Target, a ferritin-like diiron domain-containing protein: MDKMLELLIQAFNMEYEDIFYYLREASFYKTKIKGAEKIVSTFEEFGRMELRHADILAMKIIALGGKAKLTYKPIESIPNMKDVLKKHIESESKMYRIYAELIEICTDRDFKLVLKGIREDEKDHLEKVTYLYKRTKFR

Starting design, a minibinder of 64 residues: DDIIDRFKRVIDRMNPGSSFDRFVRRLIESLLRLYEETDDPDTPKFMKQLLRILSNSGVRIDFE

Predicted structure:
């Protein structure tokens, strides 16, 4: 399998996994945690952005002759907000590195610009989740 | 109940003025496209997982 296609499918699956985590967490915090409006709106926005990324990746995978195949992985119960934020720091960091590799190997000039935009979104997500993690710890 | 029919009912009950409902609609539409374009047994598992999340969140959508 082409390395580009392999990494695109990996990124596609990671984006979809994070959509489901952000959606579940935003839904839970919205109904269960008083004063959580900021984190709820942040996670809802992240979920929307990750879905946009997944759609872009799916279209490119298909254009390269691949299949936008999802590998099912049940989402796990996460007992507290600090562990949730720590998990997202880890996933956002990994996605940033995967997009960095995709950008390095990408030969399609227009798609490389798209990948750079997505990587900047992931960097922003990482910074915001890290900020929330630090604030939660000190509040 | 057919998972596609359940999703169509969910979409029909959504409030287009709600940003959350618009996001969930786009996610449902993405999953439906993947289901139709791939013969992948894992996509229906994601669709069922989404319905479980929506049911547990207190979203007023008729499930079951």
């Amino acid at each position: 399998m082409d390395k580009m296609l392999e990494l695109l499918i990996q990124a596609f699956n990671m984006e979809y996994e994070d959509i489901f985590y952000y959606l579940r967490e935003a839904s839970f915090y919205k109904t269960k945690i008083k004063g959580a409006e900021k984190i709820v709106s942040t996670f809802e926005e992240f979920g929307r952005m990750e879905l946009r990324h997944a759609d872009i990746l799916a279209m490119k995978i298909i254009a390269l002759g691949g299949k936008a195949k999802l590998t099912y992985k049940p989402i796990e119960s996460i007992p507290n907000m600090k562990d949730v934020l720590k998990k997202h720091i880890e996933s956002e960091s990994k996605m940033y590195r995967i997009y960095a590799e995709l950008i390095e190997i990408c030969t399609d000039r227009d798609f490389k610009l798209v990948l750079k935009g997505i990587r900047e979104d992931e960097k922003d997500h990482l910074e915001k989740v890290t900020y929330l993690y630090k604030r939660t710890k000190f509040r | 109940d057919d998972i596609i029919d359940r999703f169509k009912r969910v979409i029909d009950r959504m409030n287009p003025g709600s940003s959350f409902d618009r996001f969930v609609r786009r996610l449902i539409e993405s999953l439906l496209r993947l289901y139709e374009e791939t013969d992948d047994p894992d996509t229906p598992k994601f669709m069922k997982q989404l319905l479980r999340i929506l049911s547990n969140s207190g979203v007023r959508i008729d499930f079951e």

The site spans a helical face of the target and an adjoining loop. Its centre is largely hydrophobic, formed by Tyr16, Ile19, Phe20, Leu23 and Leu51. Charged residues, including Arg24, Glu44, Arg48 and Asp55, border it, and the loop contributes Leu70 and Tyr72.

The binder covers this surface with two helices. Helix 2 presents Phe20, Phe23, Leu27, Leu31 and Leu34, along with the polar Arg26, Ser30 and Arg33. Helix 3 presents Phe46, Gln49, Leu50 and Ile53 around target Phe20. All structures and binding changes described here are computed predictions, not experimental observations. Each mutant is made from and compared with the template, the best design up to that point, and all replacements are in the binder.

## Mutant 1: S30N, L31Y, F46L

Together, S30N, L31Y and F46L are predicted to be strongly deleterious. In the template, Ser30 hydrogen-bonds to target Tyr16 and Asp55, Leu31 rests against the same tyrosine, and Phe46 lies between target Phe20 and the loop. The mutant cannot be placed reliably on the target, so it is unclear which of these contacts fails.

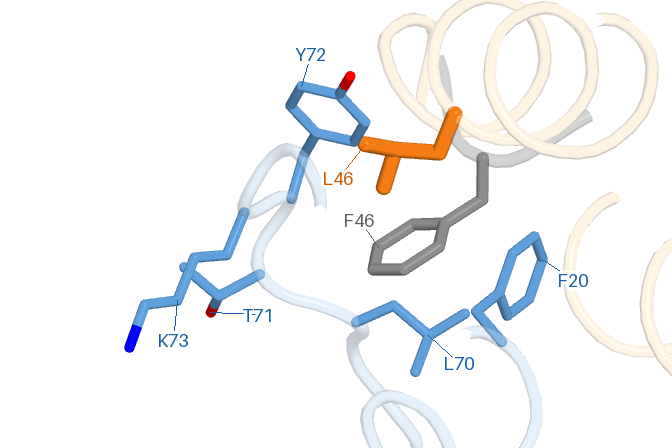
F46L, overlaid on the template pose near target Phe20, Leu70 and Tyr72, with the old side chain gray, the new one orange and target residues blue. Only one of the repeated predictions is pictured each time, with dashes for its possible hydrogen bonds; the text follows the consensus of the predictions, so the two can differ.

## Mutant 2: F23M, K45R, Q49M

Computed binding goes down with F23M, K45R and Q49M. Binder Phe23 normally sits among target Ile19, Leu23, Gly47, Arg48 and Leu51, while binder Lys45 and Gln49 meet target Tyr72. Methionine offers neither a flat ring nor glutamine's hydrogen-bonding amide. Either loss may matter, but there is no dependable model of the new complex.

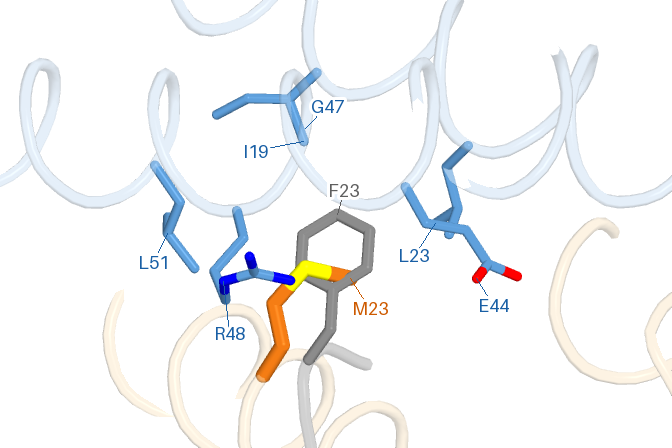
F23M among target Ile19, Leu23, Arg48 and Leu51.

## Mutant 3: L27P, L34I, S57R

The mutant carrying L27P, L34I and S57R greatly underperforms in silico. The template's Leu27 covers target Tyr16, Ile19 and Leu51, its Leu34 reaches target Phe12, Tyr16 and Leu70, and its Ser57 is peripheral. No convincing arrangement emerges for the mutant. Proline is a plausible cause, since it lacks the backbone NH that a helix uses for hydrogen bonding.

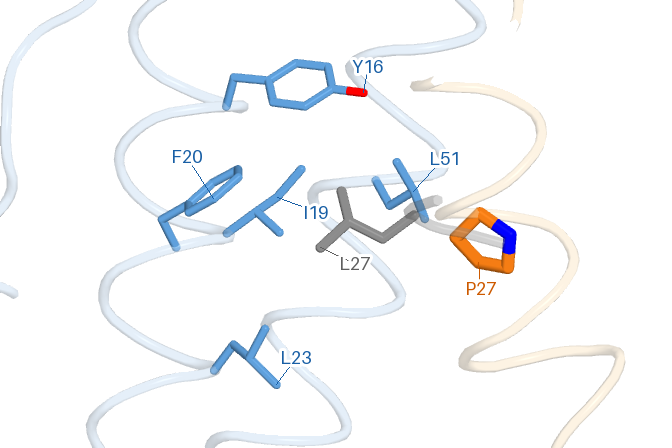
L27P, overlaid on the template pose near target Tyr16, Ile19 and Leu51.

## Mutant 4: Q49N

Q49N alone is expected to reduce affinity sharply. Binder Gln49 lies against target Phe20, Tyr72 and Ile75, hydrogen-bonding to the tyrosine and to the isoleucine's backbone. Asparagine keeps the amide but is one methylene shorter, and the binder's placement becomes uncertain. Reach therefore seems important here, even when the functional group is conserved.

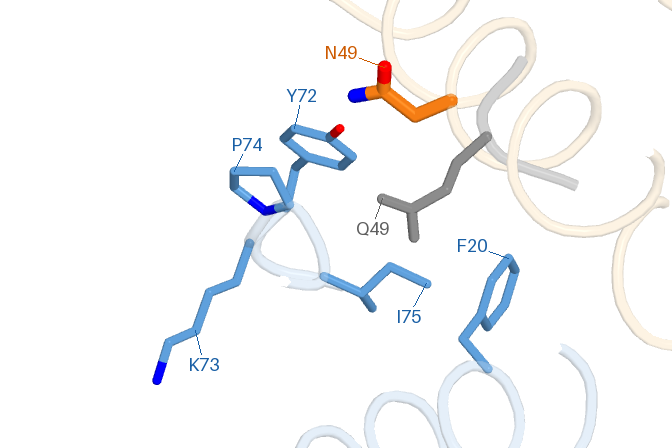
Q49N, overlaid on the template pose near target Phe20, Tyr72 and Ile75.

## Mutant 5: F23L, F46Q, Q49V

With F23L, F46Q and Q49V, computed binding goes down steeply. The binder gives up one ring beside target Leu23, another beside target Phe20, and the amide that bonds to the target loop. The new contacts are unresolved. Shortening residue 49 could suffice, as mutant 4 suggests, so little can be concluded about the other replacements.

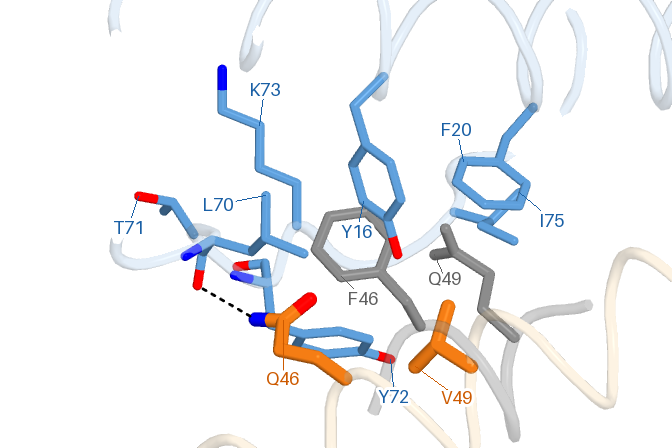
F46Q and Q49V beside target Phe20, Leu70, Tyr72 and Ile75.

## Mutant 6: V24H, L27W, D40S

Combining V24H, L27W and D40S is predicted to be highly deleterious. In the template, Val24 grazes target Leu23, Leu27 occupies the hydrophobic centre, and Asp40, in a loop, touches target Lys69. Tryptophan may be too bulky for the central position, although the mutant gives no trustworthy complex in which to check this.

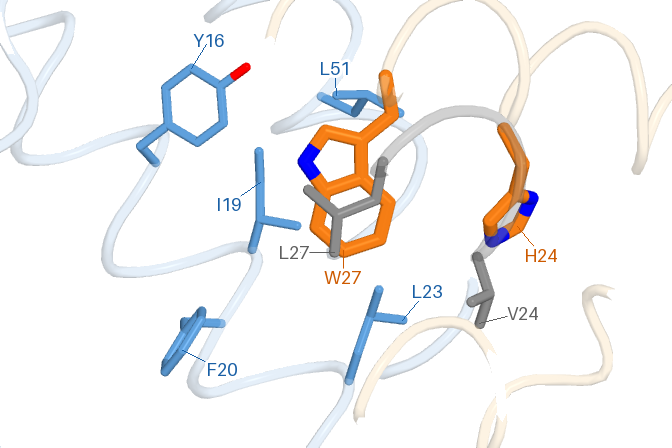
L27W and V24H near target Tyr16, Ile19, Phe20 and Leu23.

## Mutant 7: S57Q

S57Q is predicted to be neutral. Ser57, at the end of binder helix 3, only brushes target Ser27 and Thr31, whereas the longer glutamine contacts that serine and hydrogen-bonds to it. A bond at the rim may merely replace one made with water. The starting design remains the template.

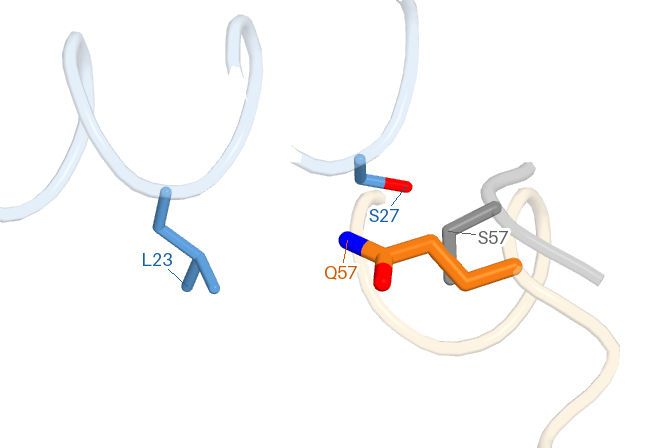
S57Q beside target Leu23 and Ser27.

## Mutant 8: F23M, S30P, D40M

F23M, S30P and D40M are expected to reduce affinity greatly. They remove the ring over target Ile19 and Leu23, the hydroxyl bonded to target Tyr16 and Asp55, and the negative charge near target Lys69. Proline may also distort helix 2. With no well-defined bound state, these effects cannot be separated.

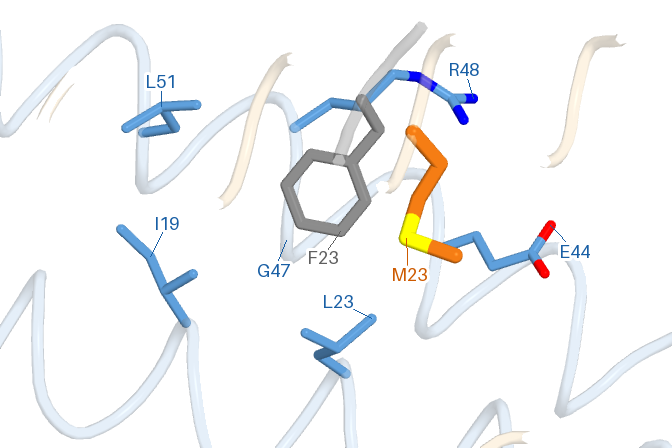
F23M, overlaid on the template pose near target Ile19, Leu23 and Arg48.

## Mutant 9: L27A, F46D, I53K

A mutant with L27A, F46D and I53K underperforms in silico by a wide margin. Alanine shrinks the binder's central leucine, while aspartate and lysine put charges where Phe46 and Ile53 cover target Phe20. Loss of hydrophobic burial is a reasonable explanation, though the mutant's position on the target is undetermined.

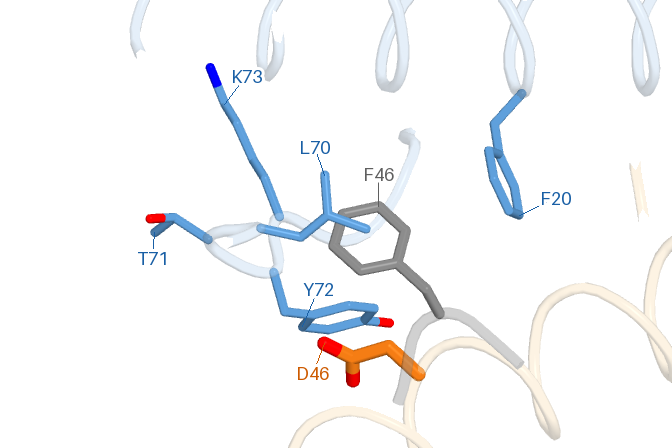
F46D, overlaid on the template pose near target Phe20, Leu70 and Tyr72.

## Mutant 10: F46R

The F46R mutant outperforms the template in silico. Arginine preserves the phenylalanine's contacts with target Phe20, Leu70 and Tyr72, presumably through its long aliphatic stem, and adds a hydrogen bond to the backbone of target Thr71. Nearby, binder Gln49 exchanges its bonds to target Tyr72 and Ile75 for one to the Lys73 backbone. An aromatic ring thus appears unnecessary at position 46, although the source of the gain is uncertain. F46R is carried forward.

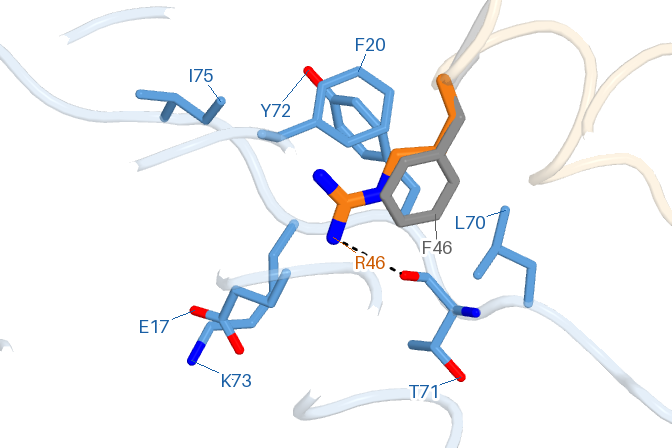
F46R beside target Phe20, Leu70, Thr71 and Tyr72.

## Mutant 11: R22F, R26E, N56E

Computed binding goes up substantially with R22F, R26E and N56E. In the current template, Arg22 and Asn56 have no stable partner, and Arg26 only skims target Leu51. The new Phe22 lies against target Arg48, Glu26 forms a salt bridge with it, and Glu56 lightly touches target Arg24. Exchanging two positive side chains near a target arginine for a ring and a carboxylate probably improves charge complementarity. No single replacement can be credited, and all three enter the template.

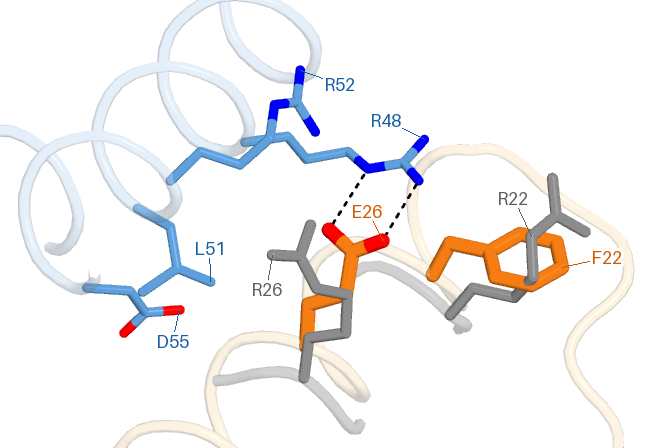
R26E and R22F near target Arg48, Leu51 and Asp55.

## Mutant 12: L27I, Q49L, L50Y

The set L27I, Q49L and L50Y is predicted to be severely deleterious. The binder adopts a different pose, in which residue 49 leaves target Phe20 and the loop for target Asp55, Ala58 and Met59. Binder residue 27 loses target Ile19 and Leu51, and residue 50 trades target Phe20 and Leu23 for a glancing contact with Tyr16. Removing the glutamine's bond to the loop may contribute to this shift.

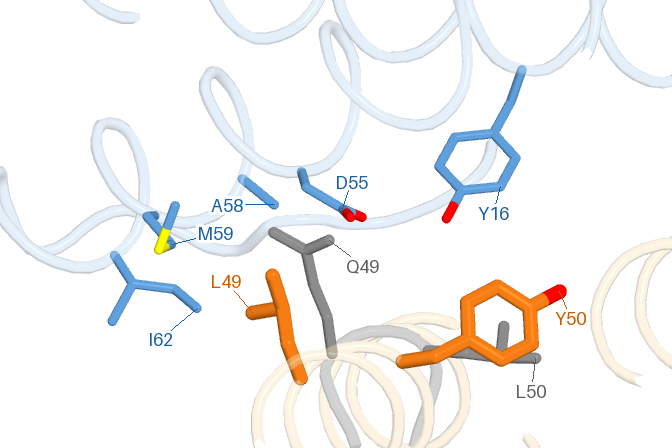
Q49L and L50Y near target Tyr16, Asp55, Ala58 and Met59, with the template overlaid on the new pose.

## Mutant 13: F23T, S30E, Q49N

Introducing F23T, S30E and Q49N is expected to reduce affinity markedly. No reliable complex results, but the template suggests causes. Threonine is too small to match the span of binder Phe23 from target Ile19 to Arg48, glutamate brings a like charge toward target Asp55, and Q49N repeats the shortening seen in mutant 4.

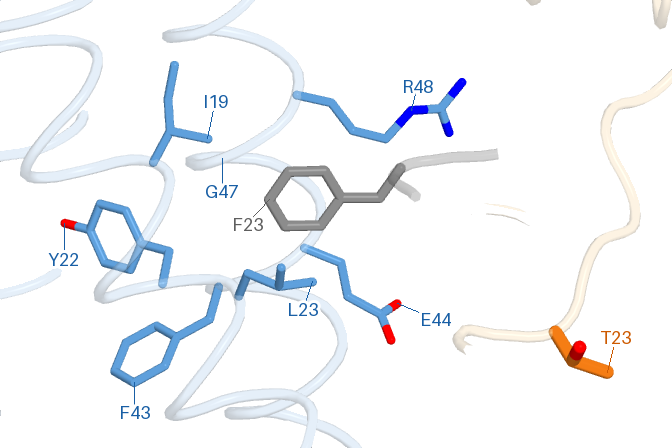
F23T, overlaid on the template pose near target Ile19, Leu23, Glu44 and Arg48.

## Mutant 14: L34A, E37K, S57D

With L34A, E37K and S57D, the binder underperforms heavily in silico. The template's Leu34 contacts target Phe12, Tyr16 and Leu70, its Glu37 meets target Ile62, and its Ser57 now engages target Ser27 and Thr31. None of the new residues holds a lasting contact, and binder Leu27 also loses target Leu51. The interface appears to loosen at both ends.

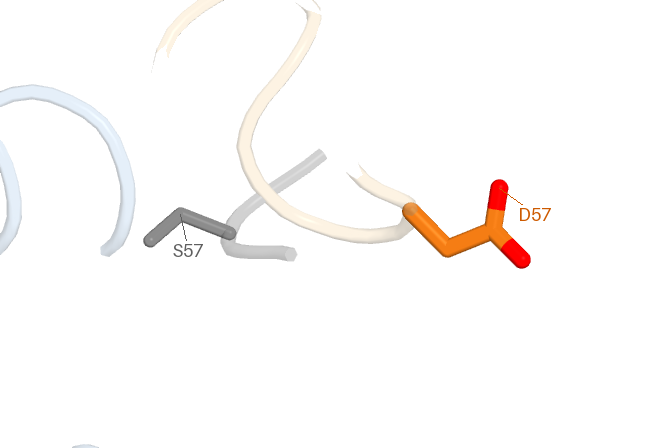
S57D, with the template overlaid on the new pose and no target residue close enough to draw.

## Mutant 15: F23D, S30K, R46I

Computed binding goes down when F23D, S30K and R46I are combined. Binder Asp23 keeps none of the phenylalanine's contacts. Lys30 forms a salt bridge with target Asp55, but binder Arg33 loses its own bridge there, and Glu26 parts from target Arg48. Binder Ile46 still covers target Phe20, Leu70 and Tyr72, so the helix 2 replacements are the likelier cause.

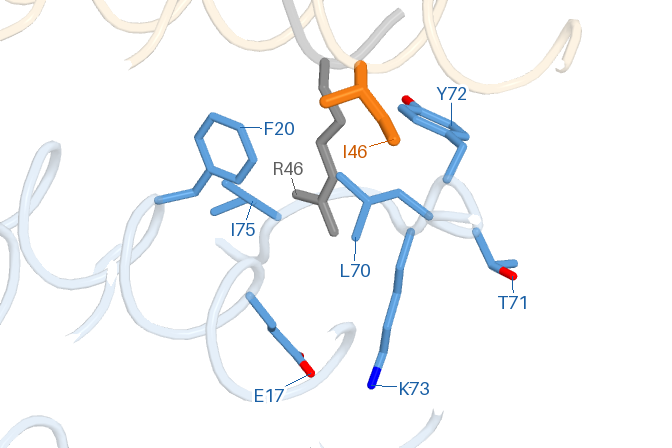
R46I beside target Phe20, Leu70 and Tyr72.

## Mutant 16: R52D, S57F, V59I

R52D, S57F and V59I together are expected to enhance affinity. Where serine reaches only target Ser27 and Thr31, binder Phe57 also spreads over Arg24, Phe28 and Lys32 of that helix. In the following binder loop, Ile59 firms up valine's faint contact with target Ser27 and Thr31. Residue 52 has no steady partner before or after, so broader packing at the rim probably explains the gain. All three replacements join the template.

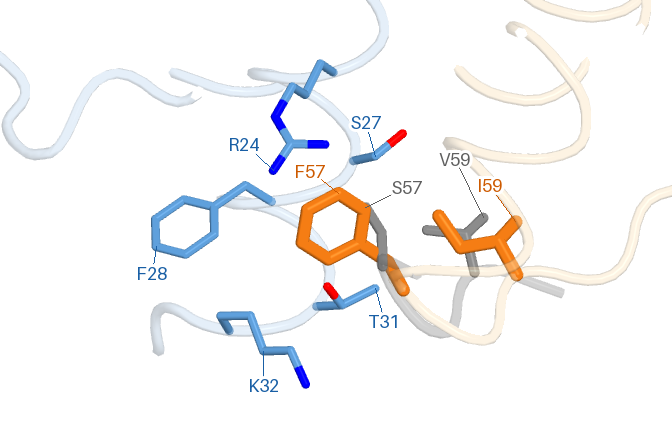
S57F and V59I against target Arg24, Ser27, Phe28, Thr31 and Lys32.

## Mutant 17: L31R, I53H, I59V

The combination of L31R, I53H and I59V is predicted to be strongly deleterious. It places a charge where binder Leu31 meets target Tyr16, puts a polar ring where Ile53 meets target Leu23 and Arg24, and reverses V59I. Added polarity at hydrophobic contacts may be responsible, but the mutant's pose is too uncertain to tell.

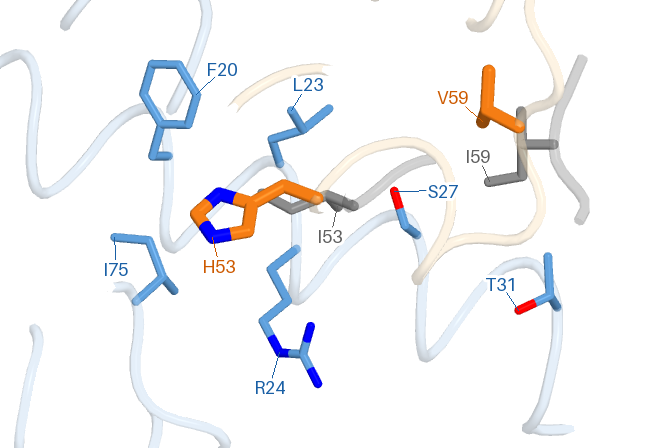
I53H and I59V, overlaid on the template pose near target Leu23, Arg24, Ser27 and Thr31.

## Mutant 18: R46I

R46I by itself leaves computed binding essentially unchanged. Isoleucine keeps the contacts with target Phe20, Leu70 and Tyr72 but loses arginine's hydrogen bonds to the backbone of Thr71 and Lys73, while binder Gln49 gains one to the backbone of target Ile75. The arginine's bonds therefore seem dispensable or readily compensated, which supports attributing the loss in mutant 15 to helix 2. The template retains Arg46.

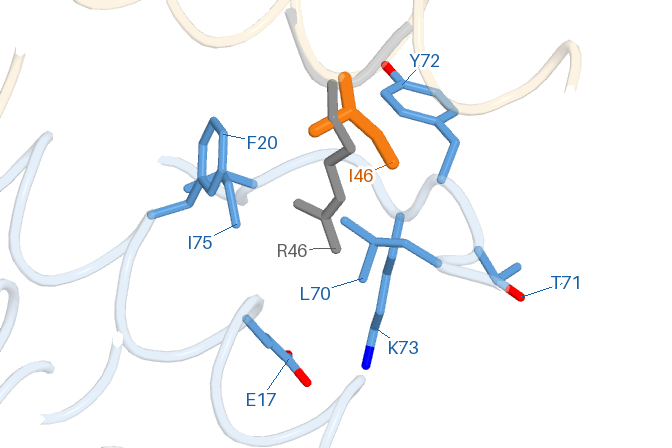
R46I near target Phe20, Thr71, Tyr72 and Lys73.

## The resulting design

The best design is mutant 16, which carries R22F, R26E, F46R, R52D, N56E, S57F and V59I and far outperforms the starting design in silico.

Its sequence: DDIIDRFKRVIDRMNPGSSFDFFVRELIESLLRLYEETDDPDTPKRMKQLLDILSEFGIRIDFE

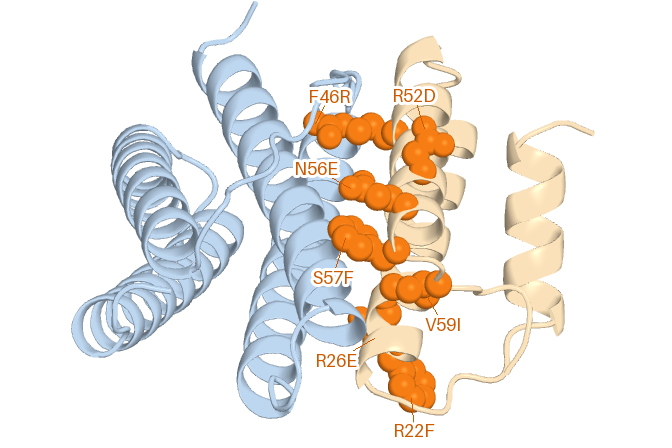
The final complex, with the target pale blue, the binder pale orange and side chains that differ from the start as orange spheres.

The predictions favor a hydrophobic stripe on binder helix 2, made of Phe20, Phe23, Leu27, Leu31 and Leu34, with a small hydrogen-bonding residue at position 30. On helix 3, they favor Leu50 and Ile53 over the target's hydrophobic centre and a glutamine at 49, long enough to reach the target loop. Position 46 appears to need packing against target Phe20, Leu70 and Tyr72, which arginine and isoleucine supply about equally well. Large nonpolar residues at 57 and 59 extend the interface.

Around this core, the favored charges complement the target: binder Glu26 pairs with target Arg48, Arg33 with target Asp55, Asp40 and Asp42 with target Lys69, and Glu56 with target Arg24. The predictions most directly disfavor shortening Gln49. On the weaker evidence of combined replacements, they also disfavor proline in helix 2, loss of the ring at 23, large size changes at 27 or 34, and polar residues at 31 or 53.